A histidine on a loop between two strands marked one edge of this site, on an HTH MarR-type domain-containing protein from Lactobacillales. The binder was a nanobody of 123 residues, numbered here sequentially rather than by an antibody scheme. Every structure and outcome below came from computational prediction, and none was measured at the bench.

Target sequence: MSEVLREIGSIARALDGISNLEFKELDLTKGQYLYLVRIQENPGIIPEHLAQLLRVDASTCSRALQKLTKQGFIEKHQLAHNKKSQILYVTAKGQEAADFIQRENRYSEKQALAGLTKDEVATLTGFLQHIRENIDKDWQLVKKGQHREY

Starting nanobody: QVQLQESGGGLVQAGGSLRLSCTTSGLTFKILEMSWFRQAPGEEREFVGAIGGAVDLTDYADSVKGRFTISRDNAKNTFYLQMNSLKTEDTAVYYCAALVIDLSGGYTPYEYWGQGTQVTVSS

Computed backbone of the complex, before any changes:
Amino acid sequence: MSEVLREIGSIARALDGISNLEFKELDLTKGQYLYLVRIQENPGIIPEHLAQLLRVDASTCSRALQKLTKQGFIEKHQLAHNKKSQILYVTAKGQEAADFIQRENRYSEKQALAGLTKDEVATLTGFLQHIRENIDKDWQLVKKGQHREY
Amino acid sequence: QVQLQESGGGLVQAGGSLRLSCTTSGLTFKILEMSWFRQAPGEEREFVGAIGGAVDLTDYADSVKGRFTISRDNAKNTFYLQMNSLKTEDTAVYYCAALVIDLSGGYTPYEYWGQGTQVTVSS
């Protein structure tokens, strides 16, 4: 039982390490590929919503978007009817990079889940979703500046 | 090229309801946002509401908040405007508009418009 969170952390670090090595040719920094993929999956998303999806604060999201924009992976479009919001979308360069990232992600998933049945994968997914929902509660408190008791 | 077709307009009594549909078709594209606008005779075109193409993020003009609802059915490539508690001042030609990226072109956003459908609210 005490090993579950350690295993989650080890898996995440290994996958990030693989991604950092494989995405070096795309000139993407650690973590940037998540922003790019979420924008590619959600064309027209606004930065506030993207930050919510990725569970990051607004300033972290803004810095990542500035880098992706500078590198030519994404663009912003000002909506005529909503002067406060800019929607996000991937460029042709960004689409190509996102497609490569998605292919590598599917390969990693296939390798990681090898030897598990469909039912085992479904059960594991349900367990992980439950754990994520529990942690999301704490994230919302900490994001608002509240101190956790430990 | 993206084509938009509105339907569902007609004559309705004040207090009634109508649902407008906007069906999209065309070559490869991604929809960034779908919007509804309206134009009464002799007036400028007025924003009614919008919904994100992939994300159900909606925005409405103050004049229709609580009465109108935008939704979509991605399987049918169709966006809806449900209009409840209609008033005579809602009488207008209603247009759908789509902000899209053409995946076969330069990935530059373009806005396409339907031809409009008449909504008439009688007292």

In the starting model, that histidine, the target's His81, met the binder's Glu33 and framework Phe47. CDR1 and CDR2 covered the target loop around Pro43 and Gly44, while CDR3 lay across Tyr89 and reached the helix bearing Ala92 and Gln95. Each mutant was built on, and compared with, the best design so far, which I call the template.

The first mutant was L57R, in CDR2, where the leucine had packed against the target's Ile46. The prediction was a gain, and this became the template. Arg57 kept the Ile46 contact and added a hydrogen bond to the target backbone at Gly44, while the binder's Asp59 picked up packing and a hydrogen bond with His81. Arginine offers a greasy stem with a polar tip, which probably let it do both jobs.

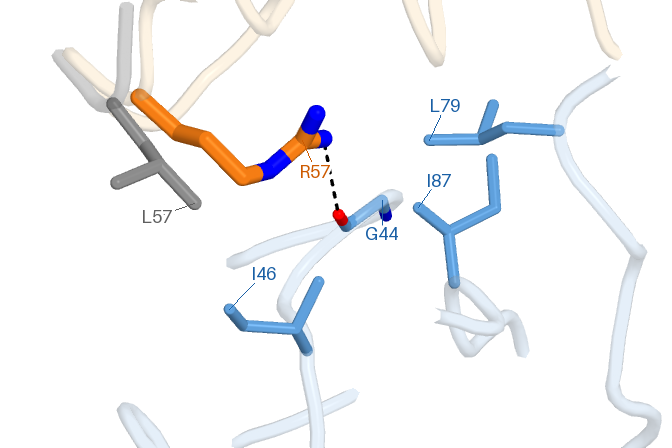
L57R beside the target's Gly44, Ile46, Leu79 and Ile87, with the old side chain in gray, the new one in orange and target residues in blue. Dashes in these pictures mark polar contacts in a single prediction; the text goes by what most predictions agree on, which may be fewer bonds.

I101L+L103T altered CDR3, where Ile101 had rested on the target's Tyr89 and Leu103 had no lasting contact. With the pair introduced, predicted affinity rose, and both were carried forward. Leu101 still lay on Tyr89, and Thr103 stayed clear of the target. The contacts did not explain the gain, and neither replacement could be credited alone.

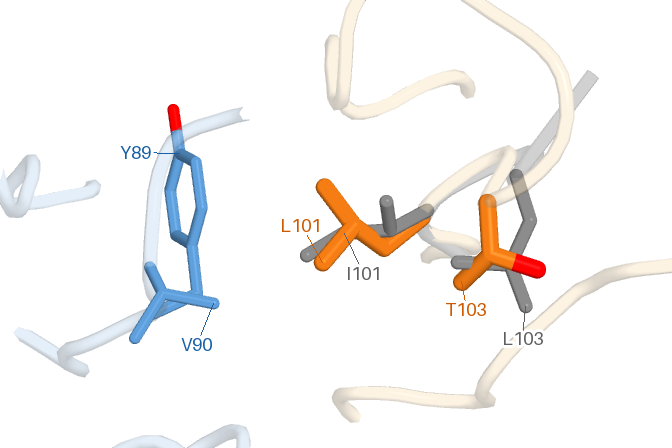
I101L+L103T, with the target's Tyr89 and Val90.

Next came A54R+R57I+L101F. Ala54 had sat against the target's Pro43, Arg57 against Gly44 and Ile46, and Leu101 against Tyr89. The combination badly hurt predicted binding, and the template stayed. No reliable pose emerged, so there were no new contacts to read. Two side chains had grown at packed positions and a hydrogen-bond donor had gone, and any of these could have been responsible.

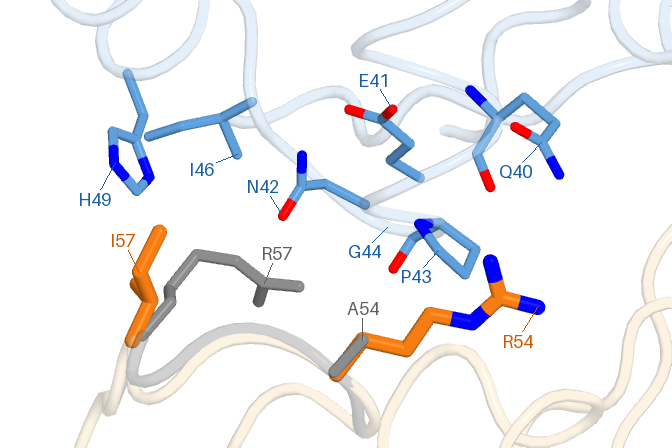
R57I and A54R, with the mutant laid onto the earlier pose beside target residues including Asn42, Pro43, Gly44 and Ile46.

D59F replaced a CDR2 aspartate that, in the current template's model, only brushed the target's Asn82. It was predicted to be detrimental and was dropped. Phe59 did pack against His81 and Asn82, so more contact was not enough. I would infer that this polar loop suited a small carboxylate better than a bulky ring.

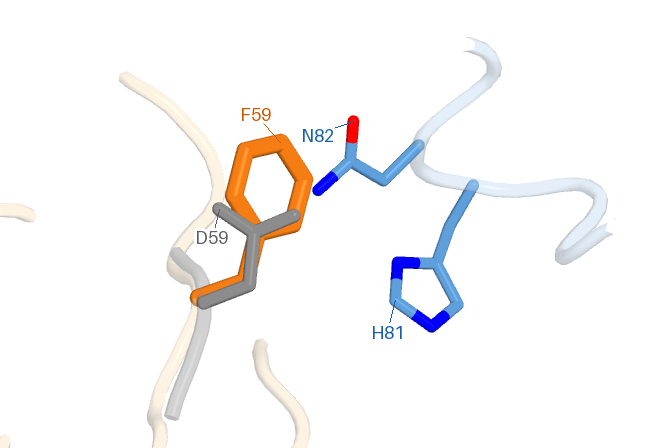
D59F, with the target's His81 and Asn82.

L32M changed a CDR1 leucine nestled among the target's Pro43, Gly44, Ile87 and Tyr89. The computed verdict was neutral, and the template kept leucine. Met32 touched the same residues, while the contact with the target's His77 passed from the binder's Leu99 to Pro109. This largely nonpolar patch apparently accepted another hydrophobic side chain of similar size.

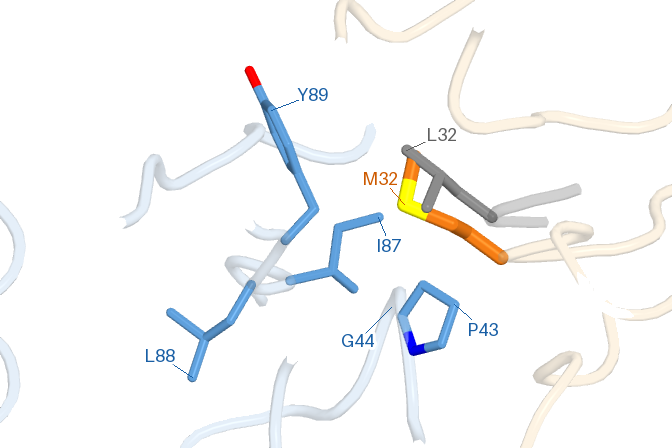
L32M among the target's Pro43, Gly44, Ile87, Leu88 and Tyr89.

Y107T replaced the CDR3 tyrosine that lay along the target's Val90, Thr91, Ala92 and Gln95. Modelled affinity fell, and the tyrosine stayed. Thr107 merely grazed Glu75 and Tyr89, though the binder's Pro109 gained a contact with His77. The broad ring had covered the stretch where the target's strand turns into a helix, and threonine was probably too short to stand in for it.

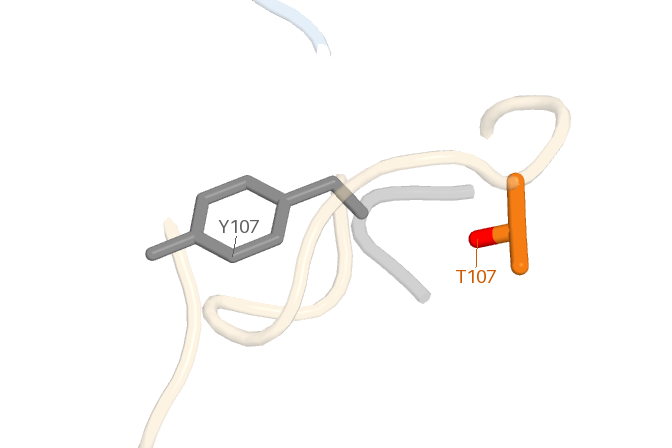
Y107T, with the old binder laid onto the new pose and no target residue close enough to draw.

T28G+V100A+G106S involved one CDR1 position and two in CDR3. Thr28 and Val100 had no persistent target contact, and Gly106 just reached the target's Ala92. Together they helped predicted binding, and the mutant became the template. None of the new residues touched the target consistently, so the contacts offered no explanation. An effect on loop shape was possible.

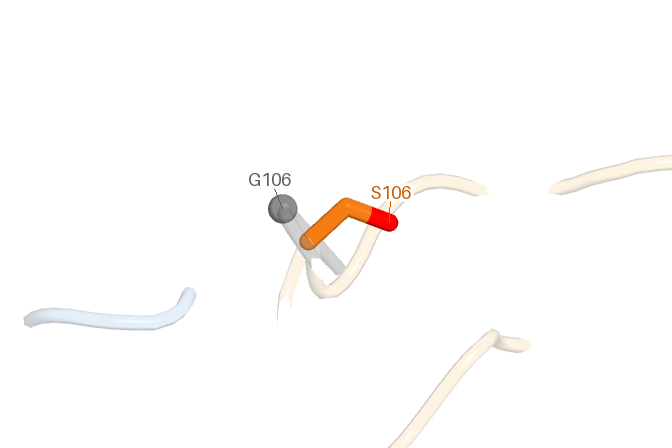
G106S, with no target residue close enough to draw.

E33V replaced the CDR1 glutamate that packed against the target's Leu79 and His81 and hydrogen-bonded to the histidine. Relative to the template it was expected to weaken binding, and it was set aside. Val33 packed against Ile87 instead. The shorter side chain had given up both earlier partners, and in this background the one new contact seemed insufficient compensation.

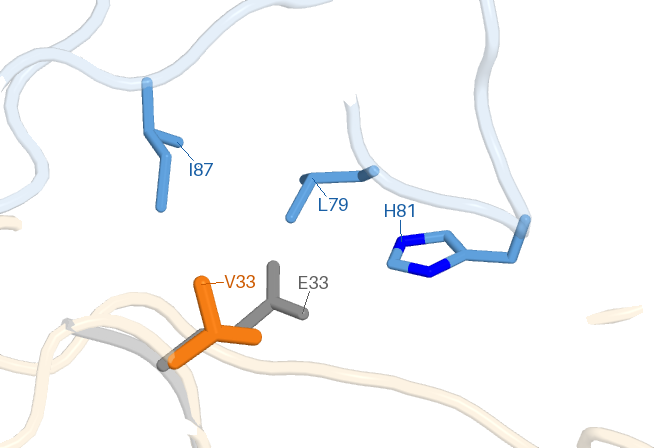
E33V, with the target's Leu79, His81 and Ile87.

Y110D put a charge at a CDR3 position whose tyrosine had no regular contact with the target. The prediction came out about even, and the template was unchanged. Asp110 made no such contact either. The position presumably lay far enough outside the interface to tolerate very different chemistry.

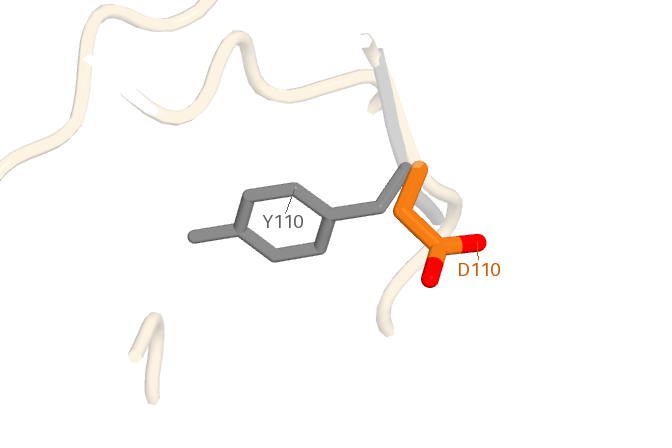
Y110D, with no target residue close enough to draw.

E33V+G52L+G53P+P109A touched all three CDRs. Glu33 had engaged the target's Leu79 and His81, the two CDR2 glycines had no stable contacts, and Pro109 had rested on Tyr89. Predicted affinity rose, and all four entered the template. Leu52 now packed against Leu79 and Ile87, which Val33 only skimmed. Pro53 stayed off the target, and Ala109 kept the Tyr89 contact. Nearby, the binder's Ala54 traded Asn42 for Gly44, Leu32 lost Gly44, and Arg57 left Ile46 and was now hydrogen-bonded to Ser85.

Since E33V alone had been unfavorable, its effect evidently depended on its companions or was outweighed by them. Perhaps the smaller valine left room for Leu52 to cover the two hydrophobic target residues, but no mutant isolated that pairing.

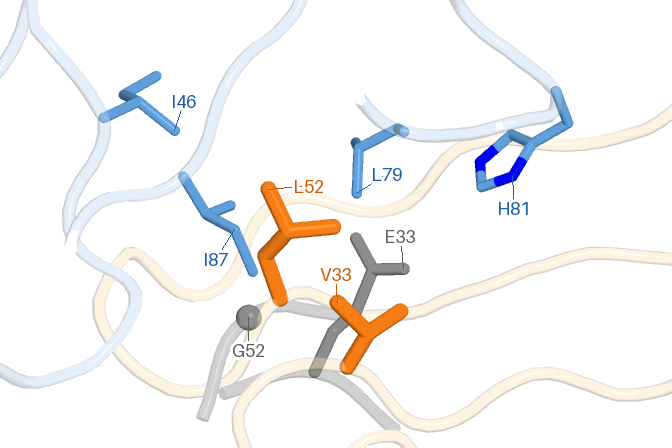
E33V and G52L, with the target's Ile46, Leu79, His81 and Ile87.

R57L restored the original leucine in place of the arginine bonded to the target's Ser85. It made little difference to predicted binding, and the template retained arginine. Leu57 touched Ile46 only lightly, and the binder's Asp59 lost its hydrogen bond to His81. Arginine's earlier advantage thus seemed to depend on context: with CDR2 remodelled, these polar contacts could go at little apparent cost.

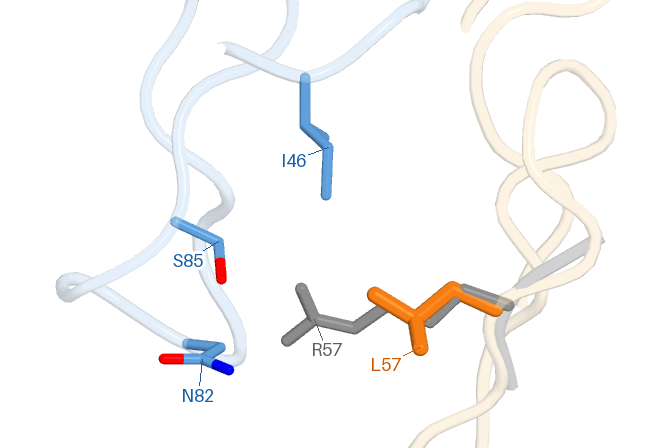
R57L, with the target's Ile46, Asn82 and Ser85.

In K30Y+D59V+S106M+Y107S, Lys30 and Ser106 had made only glancing contacts, with the target's Pro43 and Ala92 respectively. Asp59 had packed against and hydrogen-bonded to His81, and Tyr107 had covered Val90, Thr91, Ala92 and Gln95. The mutant was predicted to be strongly detrimental and was discarded. It could not be placed on the target with confidence. Positions 59 and 107 were the natural suspects, since single replacements at each had already fared worse, but the blame could not be apportioned.

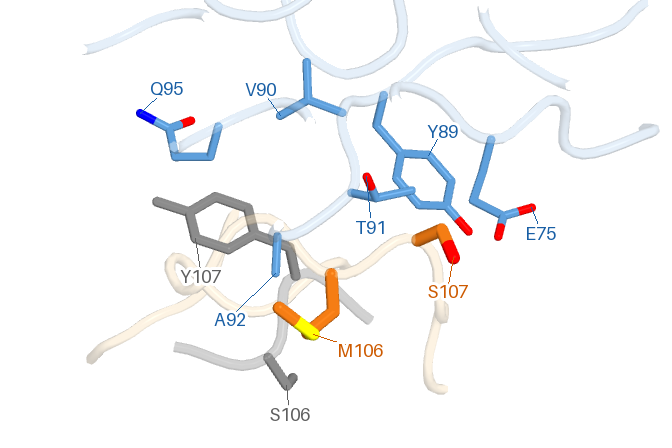
Y107S and S106M, with the mutant laid onto the earlier pose beside the target's Glu75, Tyr89, Val90, Thr91, Ala92 and Gln95.

L32V+R57F+Y107V changed the leucine on the target's Pro43, Ile87 and Tyr89, the arginine at Ser85, and the tyrosine spanning Val90 to Gln95. The computed result was a large loss, and the template stood. Again there was no trustworthy pose. Valine is hydrophobic but short and branched near the backbone, so it may have lacked the reach needed at 32 and 107. A contribution from Phe57 could not be excluded.

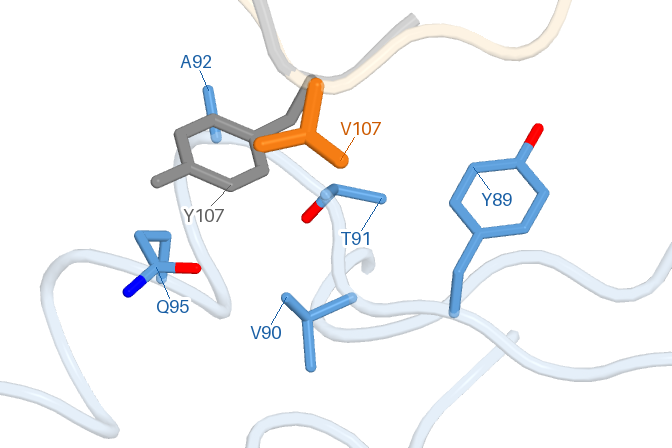
Y107V, with the target's Tyr89, Val90, Thr91, Ala92 and Gln95.

D59H+Y107T replaced the aspartate paired with the target's His81 and the tyrosine at the start of the Ala92 helix. Predicted affinity fell steeply, and neither was kept. The nanobody took a different pose, with His59 against Pro43 and Thr107 in a backbone hydrogen bond with His77. These contacts belonged to another arrangement altogether, and I suspect that weakening both edges of the interface at once had left too little to hold the original one.

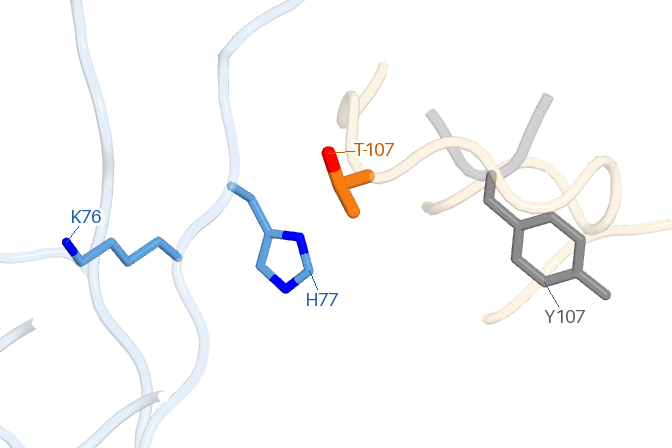
Y107T, with the old binder laid onto the new pose beside the target's Lys76 and His77.

L32S+S106G replaced the leucine packed against the target's Pro43, Ile87 and Tyr89 and the serine that lightly touched Ala92. It greatly hurt modelled binding and was not adopted. No convincing pose was found. Earlier templates had docked with glycine at 106, so the likelier cause was the small, polar serine at 32, which could hardly have filled that hydrophobic patch, although it was never tried alone.

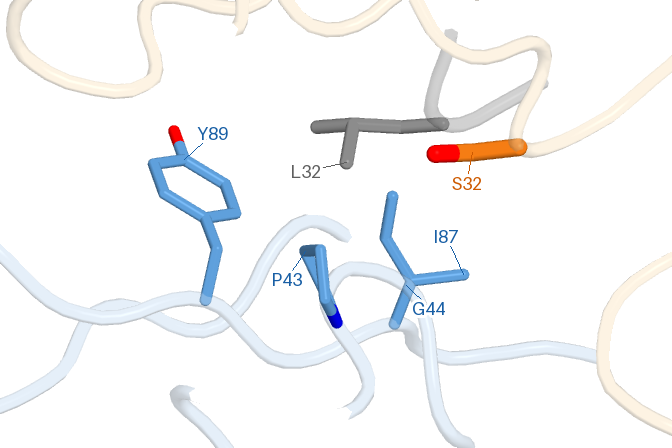
L32S, with the target's Pro43, Gly44, Ile87 and Tyr89.

The best design overall was therefore the template reached with E33V+G52L+G53P+P109A, which also carried L57R, I101L+L103T and T28G+V100A+G106S. It was predicted to bind far better than the starting nanobody, and its interface was modelled with confidence.

Final nanobody: QVQLQESGGGLVQAGGSLRLSCTTSGLGFKILVMSWFRQAPGEEREFVGAILPAVDRTDYADSVKGRFTISRDNAKNTFYLQMNSLKTEDTAVYYCAALALDTSGSYTAYEYWGQGTQVTVSS

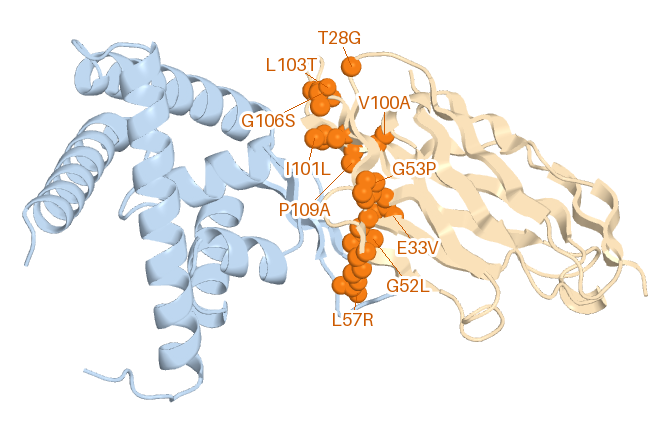
The whole final complex, with the target in pale blue, the binder in pale orange and the side chains that differ from the start as orange spheres.

The predictions favored a hydrophobic center with a well-held edge on either side. In the center, the binder's position 32 suited leucine or methionine against the target's Pro43, Ile87 and Tyr89. Leu101 and Ala109 also lay on Tyr89, and Leu52, introduced along with Val33, covered Leu79 and Ile87. At one edge, the models preferred the large ring of Tyr107 across Val90, Thr91, Ala92 and Gln95. At the other, they preferred the small, acidic Asp59 near His81, with Phe47 packed alongside. The binder's Ala54, Val55 and Leu99 supplied supporting nonpolar contacts, while position 57 accepted arginine or leucine in the final setting, and 110 tolerated a charge.

The predictions argued against shortening Tyr107, putting a bulky ring at 59, or swapping Glu33 for valine without accompanying changes. More tentatively, since the evidence came only from combined replacements, they disfavored a short or polar side chain at 32 and added bulk at 54 and 101.